User: The target is a CoA-binding domain-containing protein from Clostridium: MNLESIYSEEITWAVIGDILNKEKYAYKILKNFENKGYNVVGVTPYDEIDGEMKELKDIDLNIEGVNLCVSPSKGYENLFNDTNHKIKYVIAQPGARSEKIKELCKDRGIEYIEACTLVTLIKKNRI

The starting nanobody is: QVQLQESGGGLVQAGGSLRLSCAASERLFSISSIGWFRQAPGREREFLAQIRFKFDKAYYAESVKDRTTISRDNAKNTVYLEMNNLNADDTGIYFCAAGDIAVYGSGRAFEYWGQGTQVTVSS

Predicted starting complex, target first:
């Protein structure tokens, strides 16, 4: 399955990364999703929310797709600890990729893709 | 500077509904979204709903999505939160906030906060 067809589906995305830092790719990916009308939310392991670090498992939304923009160890733990969502896709950005994440996805029936979301979104025209 | 003012709080009967307003300054369109949060005494602040202005796209916390609606009146720079079928667990201070990005549950993504409005649900 190519990334362009995945980004044509009407699903809710989480972008996991340093999304509050405007200089980082996670922020840029989140803003591109928003600008193109996607259902998306940011999740940051780098900032406390009311005294707690929030993870994917803490998100009270119906998340079906994940963009990983964190270290492989943080990405793996976020996915491993999540028992609350029926994740269909994990898109791993450069620097977020590992064989451990790939195998976790395989074991759970999640489609694991190593691709550049920002490049794909720039090309994609969505209403 | 964006300034936010909540209104519409007060005492509500169990089983009833609330309709809160968040009025924003005329700089609202430079902000990407407005969200609603609440905080009960002794509990952490809870995300309820968020609306993104560019596409009027709403996000809801799963725990309240079946009975909650967020909407915007572009002409008045006002965002509304409606919640039905209230119970005692809905008692708390309700805050609106404005920010540059849609970040689930992250109050730090919201730069501007209202002072809050009390909602008390009686049995």
């Amino acid at each position: 399955m190519n990334l362009e067809s995945i980004y044509s589906e009407e699903i809710t995305w989480a972008v996991i990364g340093d999304i509050l830092n405007k200089e980082k790719y996670a922020y840029k990916i989140l803003k591109n999703f928003e600008n193109k009308g996607y259902n998306v939310v940011g999740v940051t392991p780098y900032d406390e929310i009311d005294g707690e670090m929030k993870e994917l498992k803490d998100i009270d939304l119906n998340i079906e797709g994940v963009n990983l923009c964190v270290s492989p160890s943080k990405g793996y733990e976020n996915l491993f600890n999540d028992t609350n969502h029926k994740i269909k896709y994990v898109i791993a950005q450069p620097g977020a990729r590992s064989e451990k994440i790939k195998e976790l996805c395989k074991d759970r029936g999640i489609e694991y893709i190593e691709a550049c979301t920002l490049v794909t979104l720039i090309k994609k025209n969505r209403i | 500077q964006v300034q936010l003012q909540e209104s519409g709080g007060g005492l509500v009967q169990a089983g009833g509904s609330l309709r809160l307003s968040c009025a924003a300054s005329e700089r609202l369109f430079s902000i990407s979204s407005i969200g609603w949060f609440r905080q009960a005494p002794g509990r952490e602040r809870e995300f309820l709903a968020q609306i993104r202005f560019k596409f009027d796209k709403a996000y809801y916390a799963e725990s309240v999505k079946d009975r909650t609606t967020i909407s915007r009146d572009n002409a008045k720079n006002t965002v509304y939160l409606e919640m039905n079928n209230l119970n005692a667990d809905d008692t708390g201070i309700y805050f609106c906030a404005a920010g540059d990005i849609a970040v689930y549950g992250s109050g730090r993504a919201f730069e501007y906060w209202g002072q809050g409005t009390q909602v008390t649900v009686s049995s």

What is the site like?

Model: It spans a helix bearing Tyr27, Lys31 and Glu34, a strand including Val41, and nearby loops rich in acidic residues. The starting nanobody has no reliable placement on the target. Numbering is sequential along each chain, and all structures and binding changes are computed, not measured.

User: Tell me what Y104P does to affinity for the target.

Model: It raises predicted affinity, giving the first running best. The nanobody now settles, with Pro104 in CDR3 against the target's Val41 and Leu61. A compact, rigid ring may suit this hydrophobic patch.

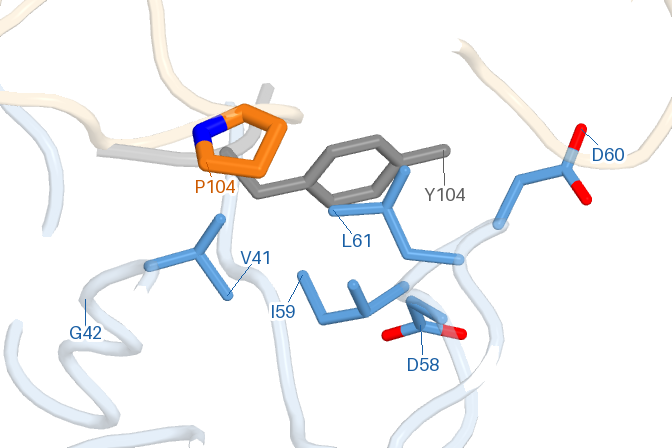
Y104P near the target's Val41 and Leu61, with the old side chain gray, the new one orange and target residues blue. These views use one predicted model apiece and draw its polar contacts as dashes; the description keeps to bonds found in a majority of the models.

User: Does the E111D variant gain or lose affinity?

Model: It loses predicted affinity, and its placement becomes uncertain. Glu111 in CDR3 has no consistent target contact here, so contacts don't explain the loss.

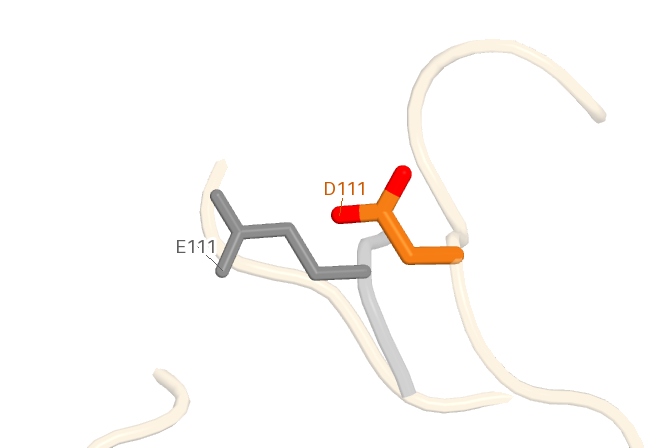
E111D, with no target residue close enough to draw.

User: Does I101Y+G105A+R108A improve complementarity at the interface?

Model: No, predicted binding worsens, with no dependable pose. In the running best, CDR3's Ile101 rests against the target's Tyr27, Leu30 and Lys31, Gly105 grazes its Glu52 and Lys54, and Arg108 meets its Leu20 and Glu48. No single swap can be blamed.

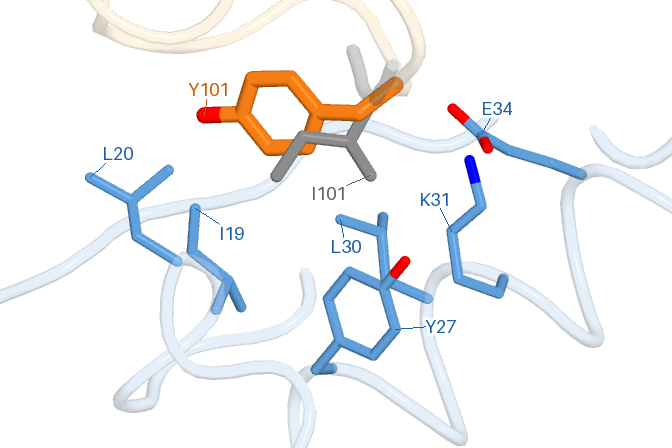
I101Y beside the target's Tyr27, Leu30 and Lys31.

User: What does F55Y+I101Y+A102G do to affinity?

Model: It lowers predicted affinity sharply and leaves the pose unresolved. Besides replacing Ile101, it alters CDR2's Phe55, which lies against the target's Asn35, Lys36 and Gly37, and CDR3's Ala102, whose backbone hydrogen-bonds to the target's Glu34 and Gly42. Glycine might loosen that stretch, though its effect isn't isolated.

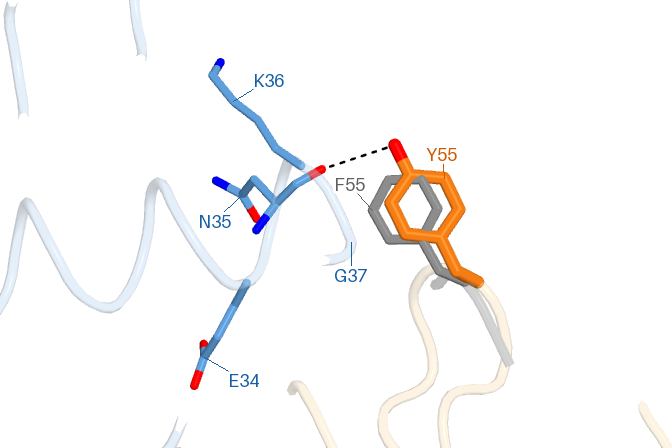
F55Y near the target's Asn35, Lys36 and Gly37.

User: Tell me whether D100T gains or loses affinity.

Model: It loses a great deal of predicted affinity, and its placement is unreliable. CDR3's Asp100 hydrogen-bonds to the target's Tyr27 and forms a salt bridge and a backbone hydrogen bond with its Lys31. Neutral threonine cannot keep the salt bridge, which this pose may depend on.

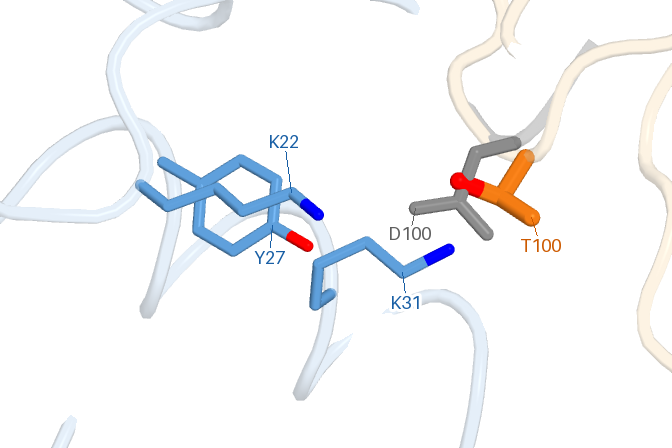
D100T near the target's Tyr27 and Lys31.

User: Does R52S+F55D+G107I+R108D improve the fit?

Model: No, modelled binding is far worse, with no settled pose. CDR2 gives up Phe55's packing and Arg52, which salt-bridges to the target's Glu34 and hydrogen-bonds to its Asn35. In CDR3, Gly107 has no lasting contact to lose, but replacing Arg108 with aspartate may bring repulsion from the target's acidic loop.

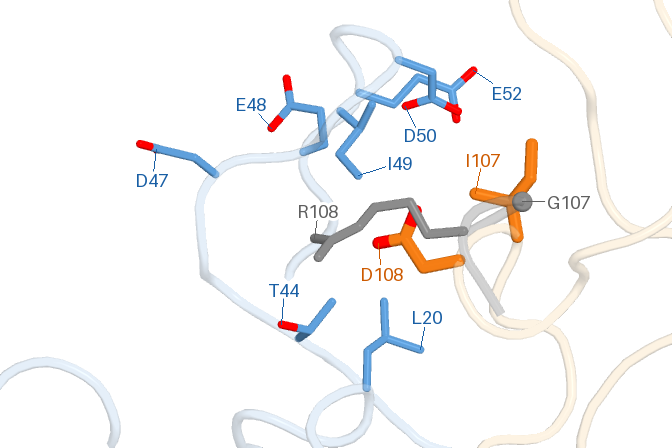
R108D and G107I near the target's Leu20, Asp47 and Glu48, with the variant laid onto the earlier pose.

User: Tell me what I101M does to affinity.

Model: It lowers predicted affinity and leaves the placement in doubt. Methionine is hydrophobic too, so isoleucine's stiffer, branched shape may be what suits the target's Tyr27 and Leu30.

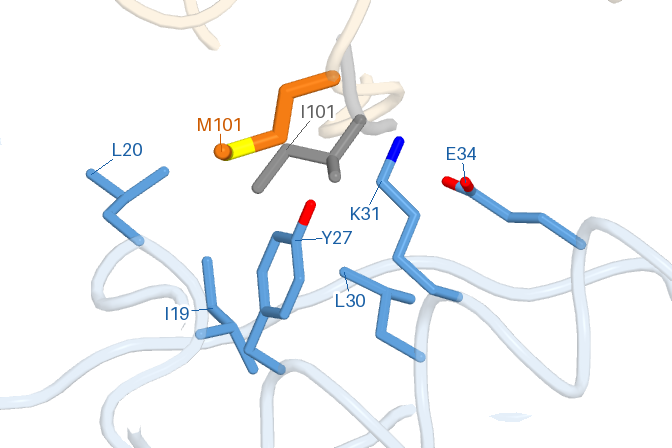
I101M beside the target's Tyr27, Leu30 and Lys31.

User: Does F55I gain or lose affinity?

Model: It loses predicted affinity, with no trustworthy pose. In this arrangement, Phe55's flat ring may cover the target's Asn35, Lys36 and Gly37 better than isoleucine can.

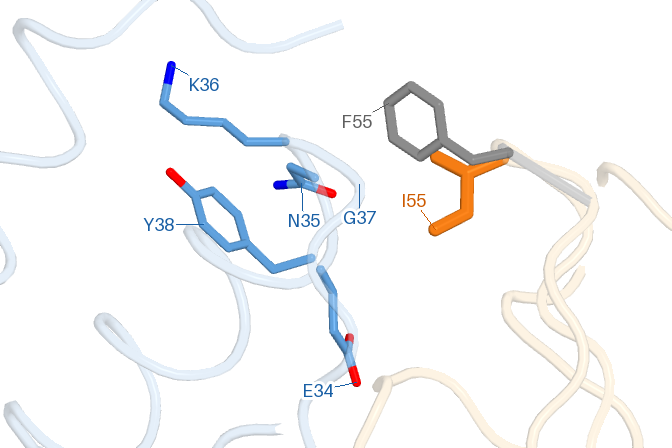
F55I near the target's Asn35, Lys36 and Gly37, with the variant laid onto the earlier pose.

User: Does R52L+G105I+S106N improve complementarity?

Model: Yes, predicted binding improves greatly, making this the running best, and the pose shifts. Leu52 only brushes the target's Val41. It gives up Arg52's salt bridge but also removes a positive charge near the target's Lys31, which may help. Ile105 now leans on the target's Lys54, and Asn106 reaches its Ile49, where Ser106 had no regular contact.

The binder's Ser32 gains a hydrogen bond to the target's Glu34, and the binder's Lys54 engages the target's Gly37 and Asn39. Phe55 moves to the target's Thr12, Asn39, Val40, Val41 and Leu61. The swaps share the credit.

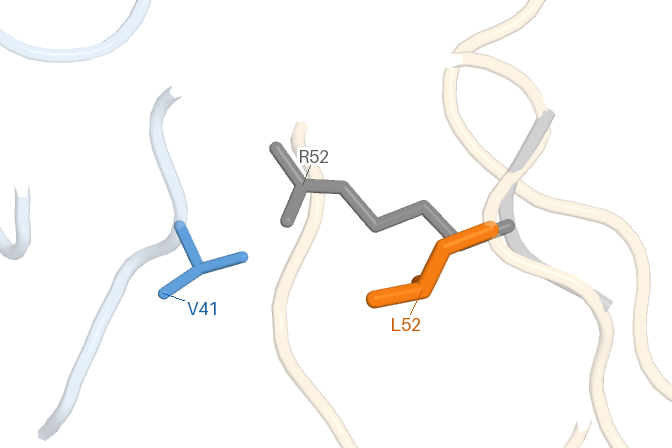
R52L near the target's Val41, with the old binder laid onto the new pose.

User: What does N106R do to affinity?

Model: It lowers predicted affinity steeply. Arg106 keeps asparagine's contact with the target's Ile49 and also reaches its Lys54. Bringing positive side chains together may be the cost.

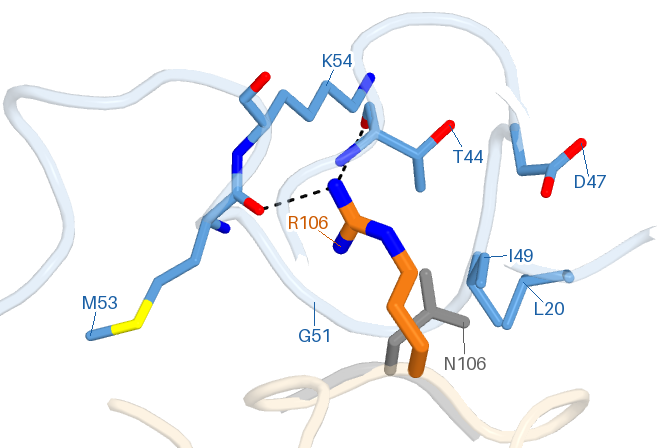
N106R near the target's Ile49 and Lys54.

User: Tell me whether F55M+I101T+N106I+G107Y gains or loses affinity.

Model: It loses predicted affinity. Met55 drops the target's Thr12 and Val41, and Thr101 keeps its Tyr27 and Leu30 but drops Glu34. Ile106 trades the target's Ile49 for Asp47, while Tyr107 merely skims its Asp50. The binder's Lys54 also lets go of the target's Gly37 and Asn39. Contacts gained by the binder's Ser32 and Ile105 apparently don't compensate.

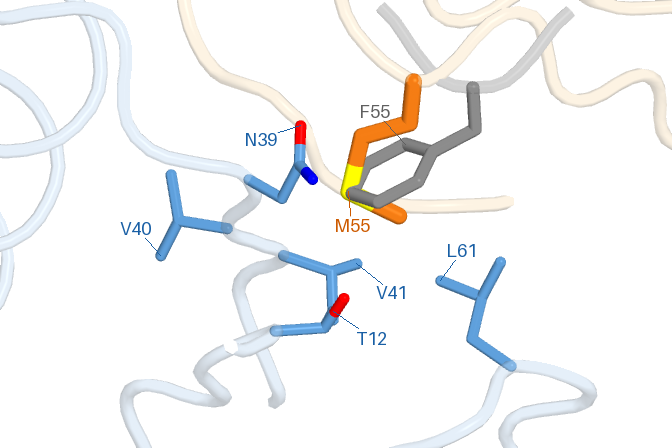
F55M near the target's Asn39, Val40, Val41 and Leu61.

User: Does F29S+F55L+G99A+D100T improve the fit?

Model: Yes, predicted binding improves, and this becomes the running best. Position 29 in CDR1 and position 99 in CDR3 make no persistent target contact before or after. Leu55 retains only the target's Asn39 and Leu61, while Thr100 loses the hydrogen bond to its Tyr27 but keeps the backbone bond to Lys31. These contacts don't explain the gain. D100T may be tolerable now because Asp100's salt bridge is already absent from the shifted pose.

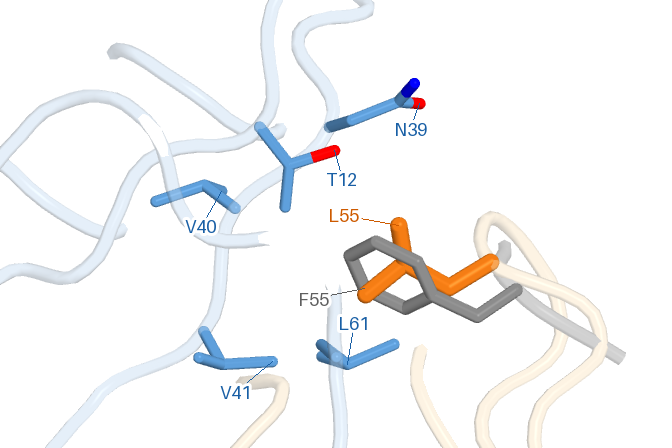
F55L near the target's Asn39 and Leu61.

User: Tell me what I105G does to affinity.

Model: It leaves predicted affinity about unchanged, so the running best keeps isoleucine. Ile105 now rests on the target's Glu52 and Met53, whereas glycine makes a backbone-to-backbone hydrogen bond with that Glu52. One interaction seems to offset the other.

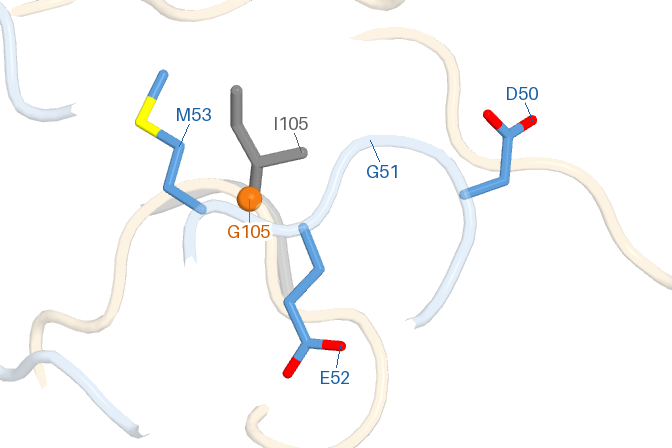
I105G beside the target's Glu52 and Met53.

User: Does K54S+A102F+R108N gain or lose affinity?

Model: It loses heavily in the prediction, and its placement is unclear. The binder gives up Lys54, which touches the target's Gly37, and Arg108, which contacts its Leu20 and salt-bridges to Asp47. Phenylalanine may also crowd the spot where Ala102's backbone bonds to the target's Glu34 and Gly42.

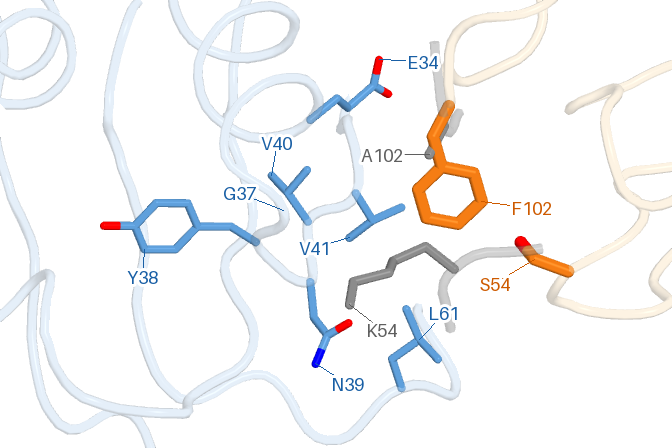
A102F and K54S near the target's Glu34, Gly37 and Val41.

User: Does I105T+N106L+E111P improve complementarity?

Model: No, computed binding worsens greatly, with no reliable pose. Besides changing Ile105, it removes the side chains behind Asn106's current hydrogen bond to the target's Asp47 and Glu111's salt bridge to its Lys22. Those polar losses are plausible causes, but neither is tested alone.

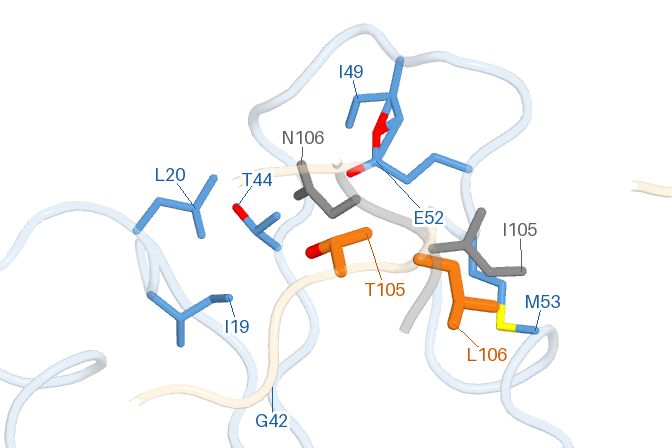
I105T and N106L near the target's Ile49, Glu52 and Met53, with the variant laid onto the earlier pose.

User: Which design is best overall?

Model: The one carrying F29S+R52L+F55L+G99A+D100T+Y104P+G105I+S106N. It has a confidently modelled interface and far better predicted binding than the start.

Its sequence is: QVQLQESGGGLVQAGGSLRLSCAASERLSSISSIGWFRQAPGREREFLAQILFKLDKAYYAESVKDRTTISRDNAKNTVYLEMNNLNADDTGIYFCAAATIAVPINGRAFEYWGQGTQVTVSS

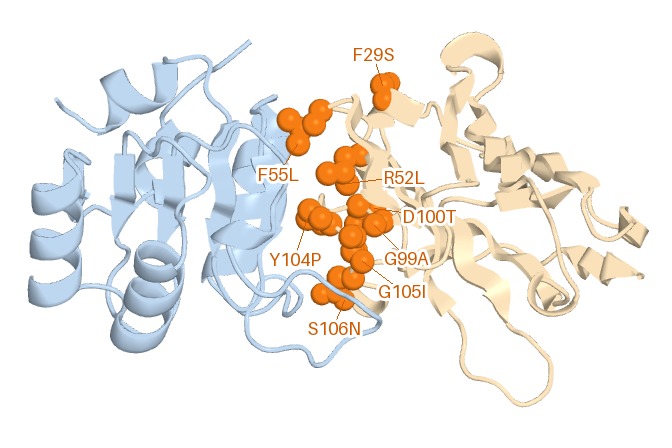
The final complex, with the target pale blue, the binder pale orange and side chains that differ from the start as orange spheres.

User: What does this target want from a binder?

Model: The predictions favor a CDR3 with a compact hydrophobic center: Ile101 against the target's Tyr27 and Leu30, Val103 against its Ile19, and Pro104 against its Val41. A small Ala102 bonds through its backbone to the target's Glu34 and Gly42, while position 105 accepts isoleucine or glycine.

Around that center, they favor polar partners: Asn106 and Arg108 for the target's Asp47, Glu111 for its Lys22, and Ser32 for its Glu34. CDR2 adds Lys57 for the target's Asp60, Tyr59 against its Met53, and a hydrophobic residue at 55 against its Leu61. Several of these preferences rest on modelled contacts or combined swaps.

The predictions argue against methionine at 101, arginine at 106 and, less certainly, replacing Ala102 or Arg108. They also caution against carrying a verdict between poses, as position 100 shows.